Improving a nanobody against a UspA domain protein

The target is a UspA domain protein from Spirochaetales: MCPFSHILLLLDCSLVDHAIIPKIIDMSRCGNGRVTLAHVVHSHTIDQDRALKAKADRFLDPVLKQFRDAGINAEKLLLSGEPEKELVKEIGEGDYDLVAMATHGHKTFSDILFGSVSDYLKHETDVPLLMVRGK

The starting nanobody, numbered sequentially along its chain: EVQLQESGGGLVQAGGSLRLSCAASGRTDNLLFLGWFRQAPGKEREFVAEILTFVGTKYYADSVKGRFTISRDNAKNTVYLQMNSLKPEDTAVYYCAASENADNDYDYWGQGTQVTVSS

All structures and binding effects here are computed, not measured.

Problem. The binder's Phe33, in CDR1, rests against the target's helical Lys55. Would Phe33 to Trp be predicted to mature affinity?

Solution. No, predicted affinity stays about flat, and the starting design remains the incumbent. Trp33 also reaches the target's Arg58, and the binder's Glu50 gains a salt bridge to target Lys55, but the binder's Ser99 and Asn101 lose their hydrogen bonds to that lysine. Gains and losses may cancel.

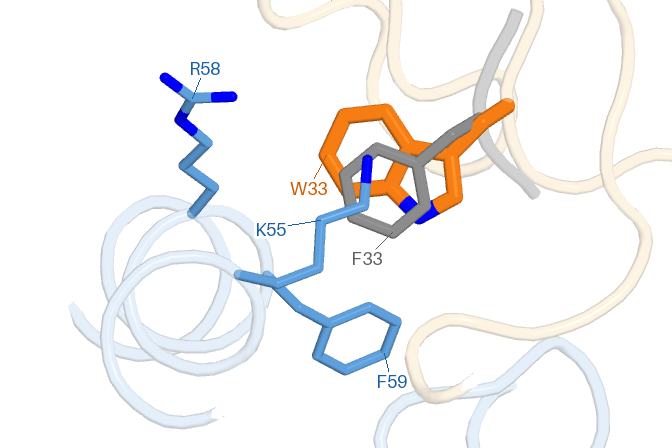
Phe33 to Trp beside target Lys55, Arg58 and Phe59, with the old side chain gray, the new one orange and target residues blue. Each close-up shows one of several predicted models, with close polar atoms joined by dashes; the text goes by what most predictions agree on, which may be fewer bonds.

Problem. The binder's Leu52, in CDR2, grazes target Arg58, Phe59 and Pro62. Its Ala102, in CDR3, lies against target Lys55 and hydrogen-bonds backbone to backbone with target Cys13. Do Leu52 to Tyr and Ala102 to Val leave binding unchanged?

Solution. No, predicted binding drops sharply, and no reliable complex emerges. Both swaps add bulk, so crowding is plausible, but neither can be singled out.

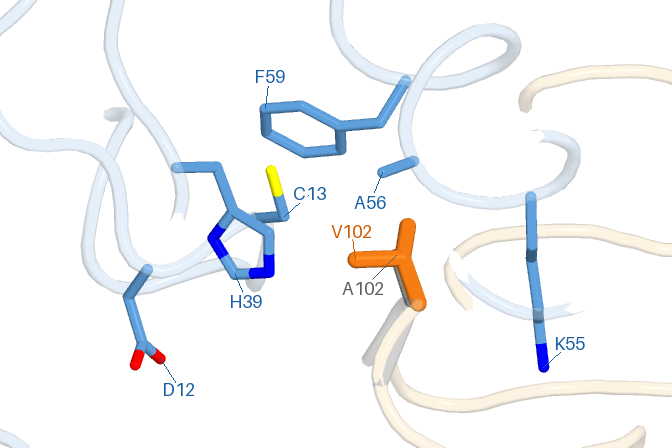
Ala102 to Val near target Cys13, Lys55 and Ala56.

Problem. In CDR1, Leu32 sits against the target's Ser14, Leu15 and Phe59, and Phe33 against its Lys55. Characterise the binding outcome of Leu32 to Val with Phe33 to Leu.

Solution. Predicted binding is severely impaired, with no trustworthy placement of the nanobody. Both side chains shrink, perhaps leaving hydrophobic surface poorly covered, though their separate effects are unknown.

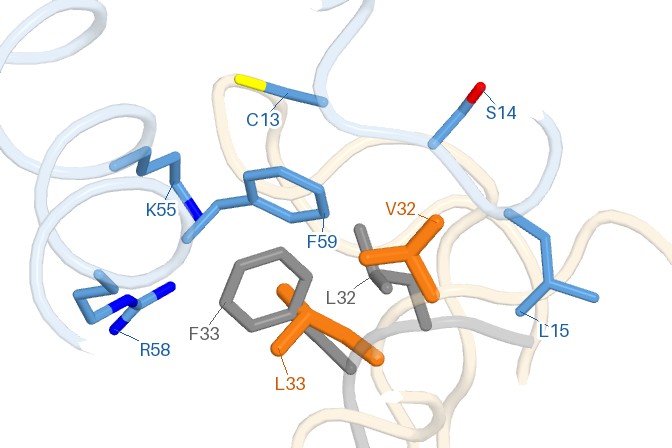
Leu32 to Val and Phe33 to Leu near target Ser14, Leu15, Lys55 and Phe59.

Problem. The binder's Leu31, in CDR1, only brushes target Leu15, while its Ala102 meets target Cys13 and Lys55. How would you describe the impact of Leu31 to Ile with Ala102 to Pro?

Solution. Strongly negative, the prediction says, and the binding geometry becomes uncertain. Proline restricts the backbone and has no amide hydrogen to donate, which could disrupt the pairing with Cys13. The isoleucine may also contribute.

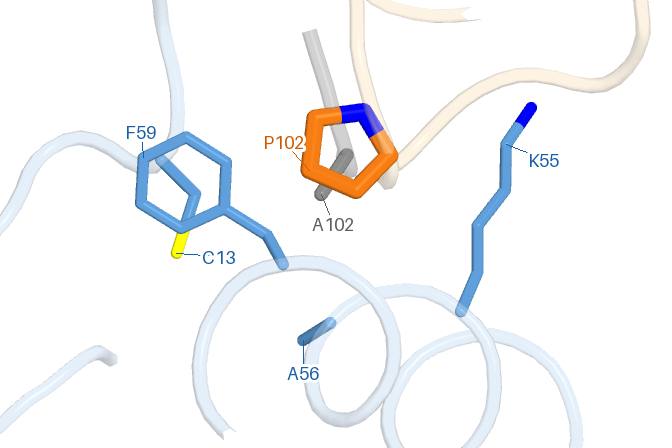
Ala102 to Pro near target Cys13, Lys55 and Ala56.

Problem. The binder's Tyr59, in CDR2, lies along target Arg58 and hydrogen-bonds to its backbone. Its Asn101, in CDR3, touches target Ser14 and makes a backbone hydrogen bond to target Lys55. Would Tyr59 to Glu with Asn101 to Trp count as affinity-maturing?

Solution. No, predicted affinity erodes badly, and no dependable structure results. Glutamate might seem a natural partner for arginine, but it gives up the ring, while tryptophan may be too large beside Ser14. Either could be responsible.

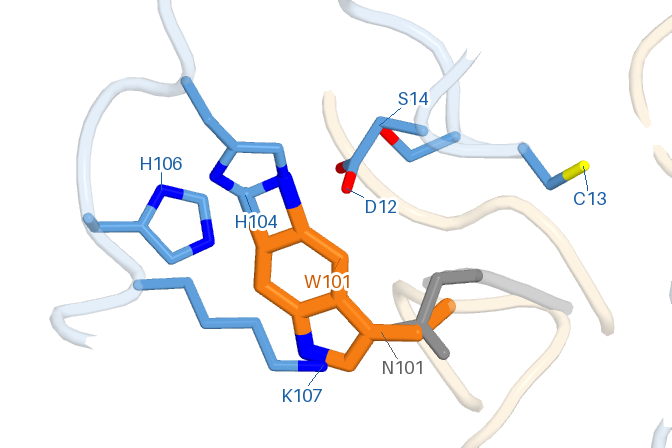
Asn101 to Trp near target Asp12, Cys13, Ser14 and His104.

Problem. The binder's Asp103, in CDR3, hydrogen-bonds to target His39 and sits close to target Asp12. Does Asp103 to Lys leave binding unchanged?

Solution. No, predicted binding goes up, and this design becomes the incumbent. Lys103 lies against both residues and forms a salt bridge with Asp12. Replacing repulsion between like charges with attraction probably outweighs the lost hydrogen bond.

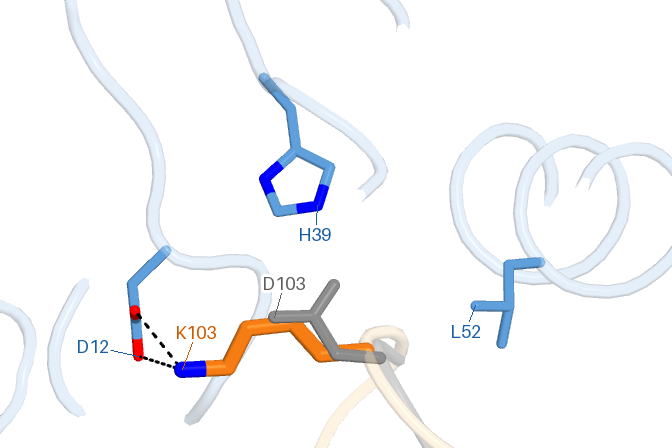
Asp103 to Lys beside target Asp12, His39 and Leu52.

Problem. The incumbent's Ala102 nestles against target Cys13 and Lys55, still paired with the Cys13 backbone. Characterise the binding outcome of Ala102 to Phe.

Solution. Binding is predicted to be greatly impaired, and the complex cannot be modelled with confidence. This time position 102 changes alone. Backbone pairing holds it close to the target, probably leaving no room for a ring.

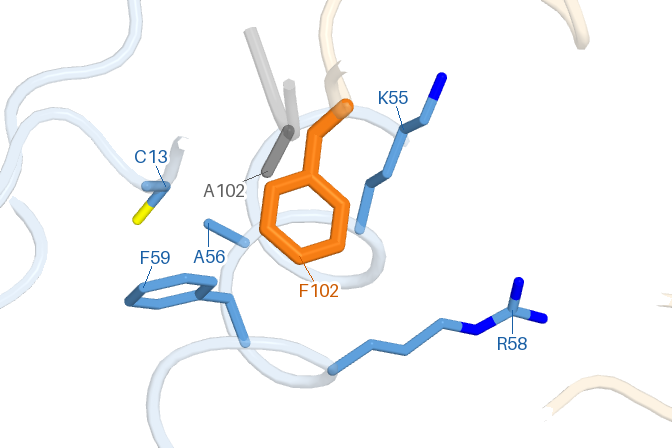
Ala102 to Phe near target Cys13, Lys55, Ala56 and Phe59.

Problem. The binder's Asn101 still touches target Ser14 and bonds through its backbone to target Lys55. How would you describe the impact of Asn101 to Tyr?

Solution. Very negative, by prediction, with no convincing bound arrangement. A large aromatic side chain seems not to fit against this target loop, which would also be consistent with the tryptophan round.

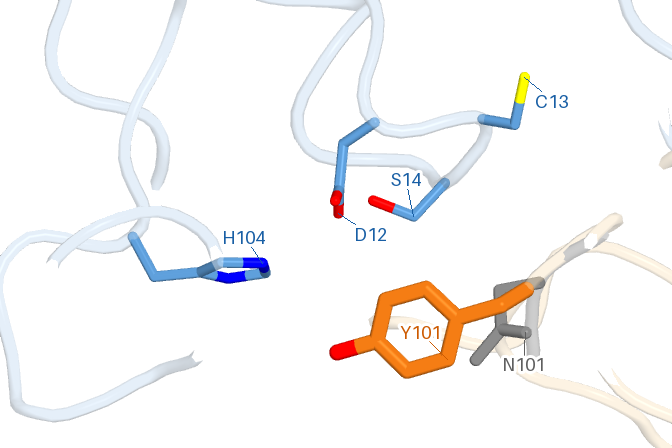
Asn101 to Tyr near target Asp12, Cys13, Ser14 and His104.

Problem. The binder's Val55, in CDR2, touches target Pro62, and its Asn101 contacts target Ser14 and Lys55. Would Val55 to Phe with Asn101 to Ser be considered affinity-maturing?

Solution. Yes, predicted affinity matures, and both swaps join the incumbent. Phe55 spreads across the target's Phe59, Pro62 and Val63, a hydrophobic helix face well suited to a ring. Ser101 keeps the asparagine's contacts, and neighbouring Ala102 now reaches target Ala56. Broader packing and a closer-fitting CDR3 could each help, so the credit stays with the pair.

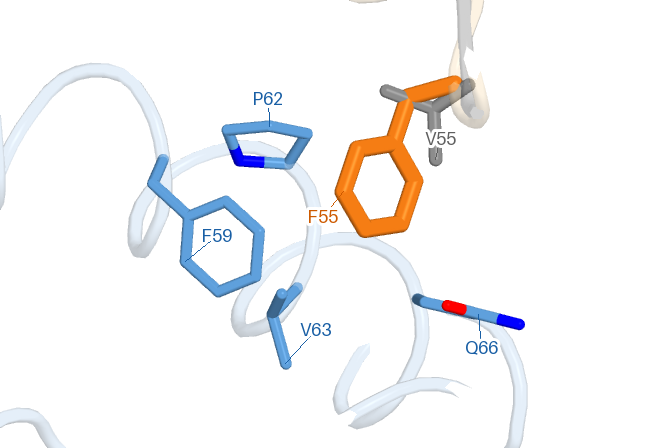
Val55 to Phe beside target Phe59, Pro62, Val63 and Gln66.

Problem. The binder's Asp29, in CDR1, makes only glancing contact with target Leu15. Does Asp29 to Gln leave binding unchanged?

Solution. Yes, predicted binding is essentially unchanged, so the incumbent keeps Asp29. Glutamine skims Leu15 just as lightly, suggesting that charge matters little at this edge of the interface.

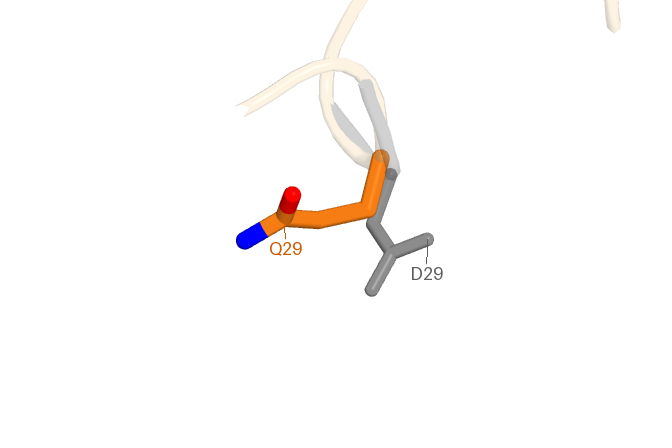
Asp29 to Gln, with no target residue close enough to be drawn.

Problem. In CDR3, Ser101 touches target Ser14 and makes a backbone hydrogen bond to target Lys55, which the binder's Tyr106 hardly reaches. Characterise the binding outcome of Ser101 to Glu with Tyr106 to Ser.

Solution. Predicted binding is heavily impaired, and the incumbent stands. Glu101 still touches Ser14 but loses the hydrogen bond and brings negative charge near target Asp12. The binder's Ala102 and Lys103 no longer pack against target Ala56 and Asp12, respectively. Ser106 remains peripheral. The glutamate looks suspect, but this round cannot separate the swaps.

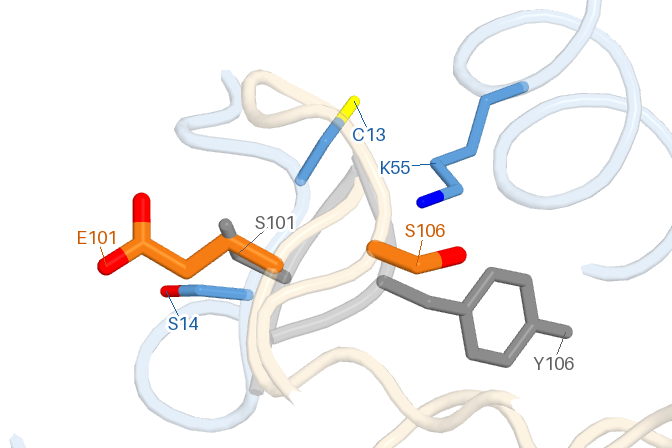
Ser101 to Glu and Tyr106 to Ser near target Cys13, Ser14 and Lys55.

Problem. The binder's Asn104, in CDR3, hydrogen-bonds through its backbone to target Lys55. How would you describe the impact of Asn104 to Thr?

Solution. Positive, according to the prediction, and Thr104 is carried forward. It keeps the same bond, so the contacts do not explain the gain. Its branched side chain might steady the loop.

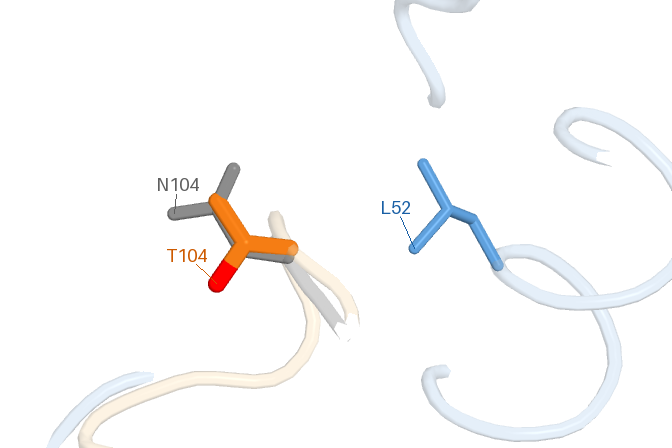
Asn104 to Thr near target Leu52.

Problem. The binder's Phe54, in CDR2, leans on target Leu15 and His18. Its Asp105, in CDR3, is in faint contact with target Leu52 and Lys55. Would Phe54 to Leu with Asp105 to Glu mature affinity?

Solution. Yes, affinity is predicted to rise, and this design takes over as incumbent. Leu54 keeps the ring's partners and adds target Phe59, while Glu105 makes a backbone hydrogen bond to Lys55, with no salt bridge. A better hydrophobic fit, a better placed loop, or both could explain the gain.

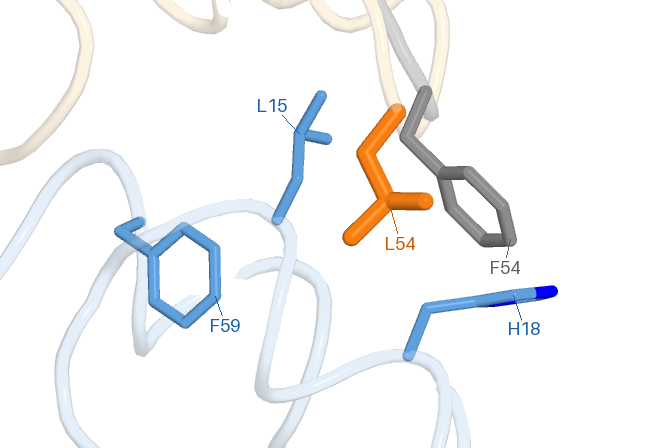
Phe54 to Leu beside target Leu15, His18 and Phe59.

Problem. The binder's Asp29 still skims target Leu15, and its Leu52 now sits against target Phe59. Do Asp29 to Asn and Leu52 to Tyr leave binding unchanged?

Solution. No, predicted binding falls steeply, and both swaps are dropped. Asn29 stays marginal. Tyr52 hydrogen-bonds to target His18 and touches Phe59 and Pro62, and the binder's Phe33 also reaches Phe59. However, the binder's Leu54 and Phe55 both lose Phe59, and Phe55 leaves target Val63 for His18 and Gln66. Tyrosine may be displacing its well-fitted neighbours, though it is never tried alone. New contacts can cost better ones.

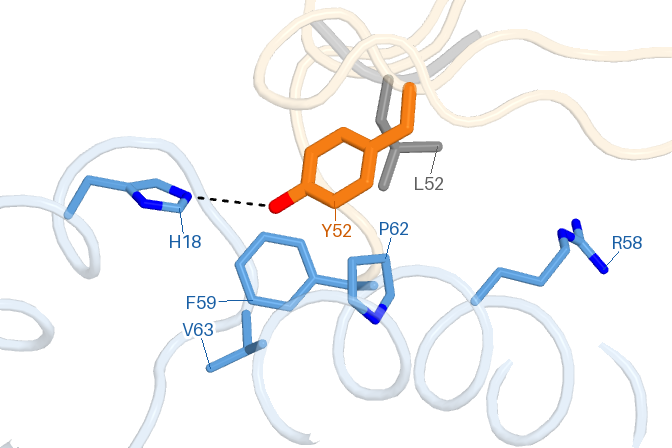
Leu52 to Tyr among target His18, Arg58, Phe59, Pro62 and Val63.

Problem. The incumbent's Ser101 retains its contact with target Ser14 and its backbone bond to target Lys55. Characterise the binding outcome of Ser101 to Glu alone.

Solution. Predicted binding is much impaired, so serine stays. Glu101 only grazes the target's Cys13 and Ser14, and both it and the binder's Ser99 lose their hydrogen bonds to Lys55. The binder's Ala102 and Phe55 slip off target Ala56 and Phe59, respectively. New contacts, including a salt bridge from binder Glu50 to Lys55, do not compensate. Given the aromatic rounds too, position 101 probably needs a compact, neutral side chain.

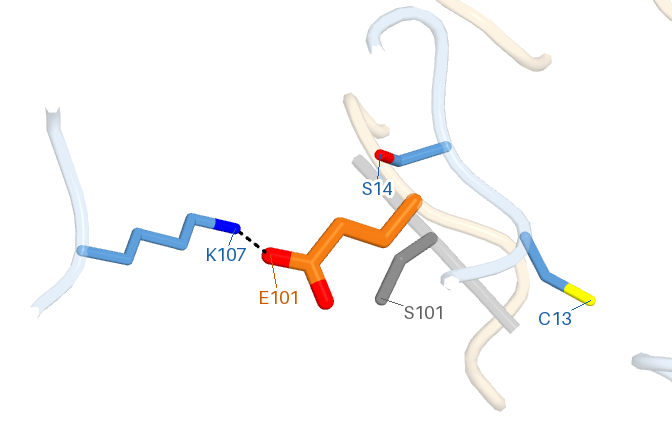
Ser101 to Glu near target Cys13, Ser14 and Lys107.

Problem. The binder's Ala102 is tucked against target Cys13, Lys55 and Ala56, with its backbone bonded to that of Cys13. How would you describe the impact of Ala102 to Arg?

Solution. Strongly negative in the prediction, with no credible complex, so alanine stays. Although target Asp12 is nearby, arginine probably cannot fit this tight space.

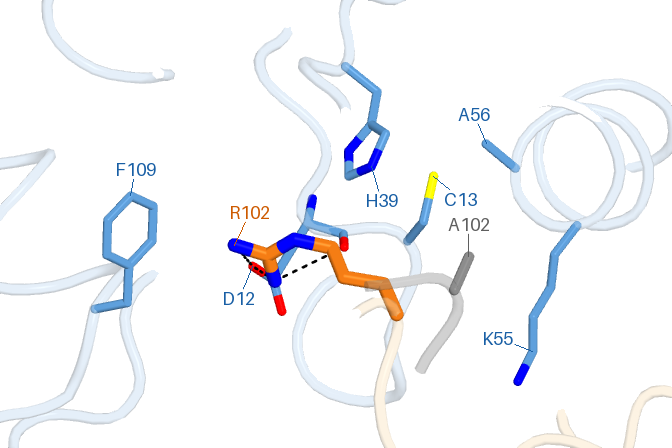
Ala102 to Arg near target Asp12, Cys13, His39, Lys55 and Ala56.

The best design carries Phe54 to Leu, Val55 to Phe, Asn101 to Ser, Asp103 to Lys, Asn104 to Thr and Asp105 to Glu. Its interface is modelled confidently, and it is predicted to bind far better than the starting nanobody.

Its sequence is: EVQLQESGGGLVQAGGSLRLSCAASGRTDNLLFLGWFRQAPGKEREFVAEILTLFGTKYYADSVKGRFTISRDNAKNTVYLQMNSLKPEDTAVYYCAASESAKTEYDYWGQGTQVTVSS

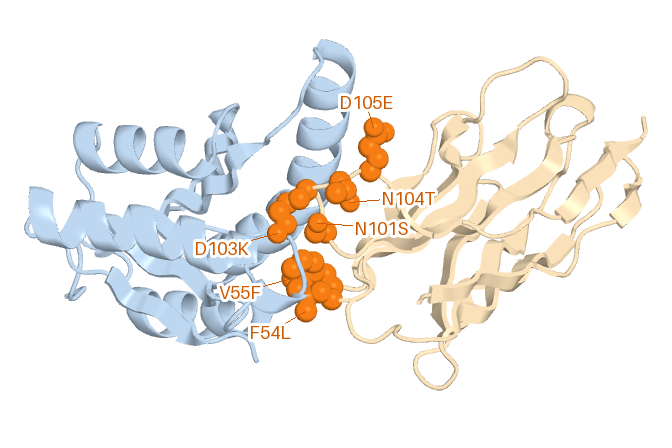
The whole final complex, with the target pale blue, the binder pale orange and side chains that differ from the start as orange spheres.

What does this target want? The predictions favor hydrophobic cover for its Leu15, Phe59, Pro62 and Val63, supplied by the binder's Leu32, Leu52, Leu54 and Phe55. They favor surrounding target Lys55 with the ring of Phe33 and with hydrogen bonds from Ser99 and the backbones of Ser101, Thr104 and Glu105. Target Arg58 is held by the binder's Glu50 and Tyr59.

Along the target loop from Asp12 to Ser14, the predictions favor a small, neutral residue at binder position 101, alanine at 102 and a positively charged lysine at 103. They argue against bulk at 101 or 102 and acidic side chains near Asp12. Less firmly, since these swaps come only in pairs, they discourage tyrosine at binder position 52, losing the ring at 59, and shrinking 32 and 33 together.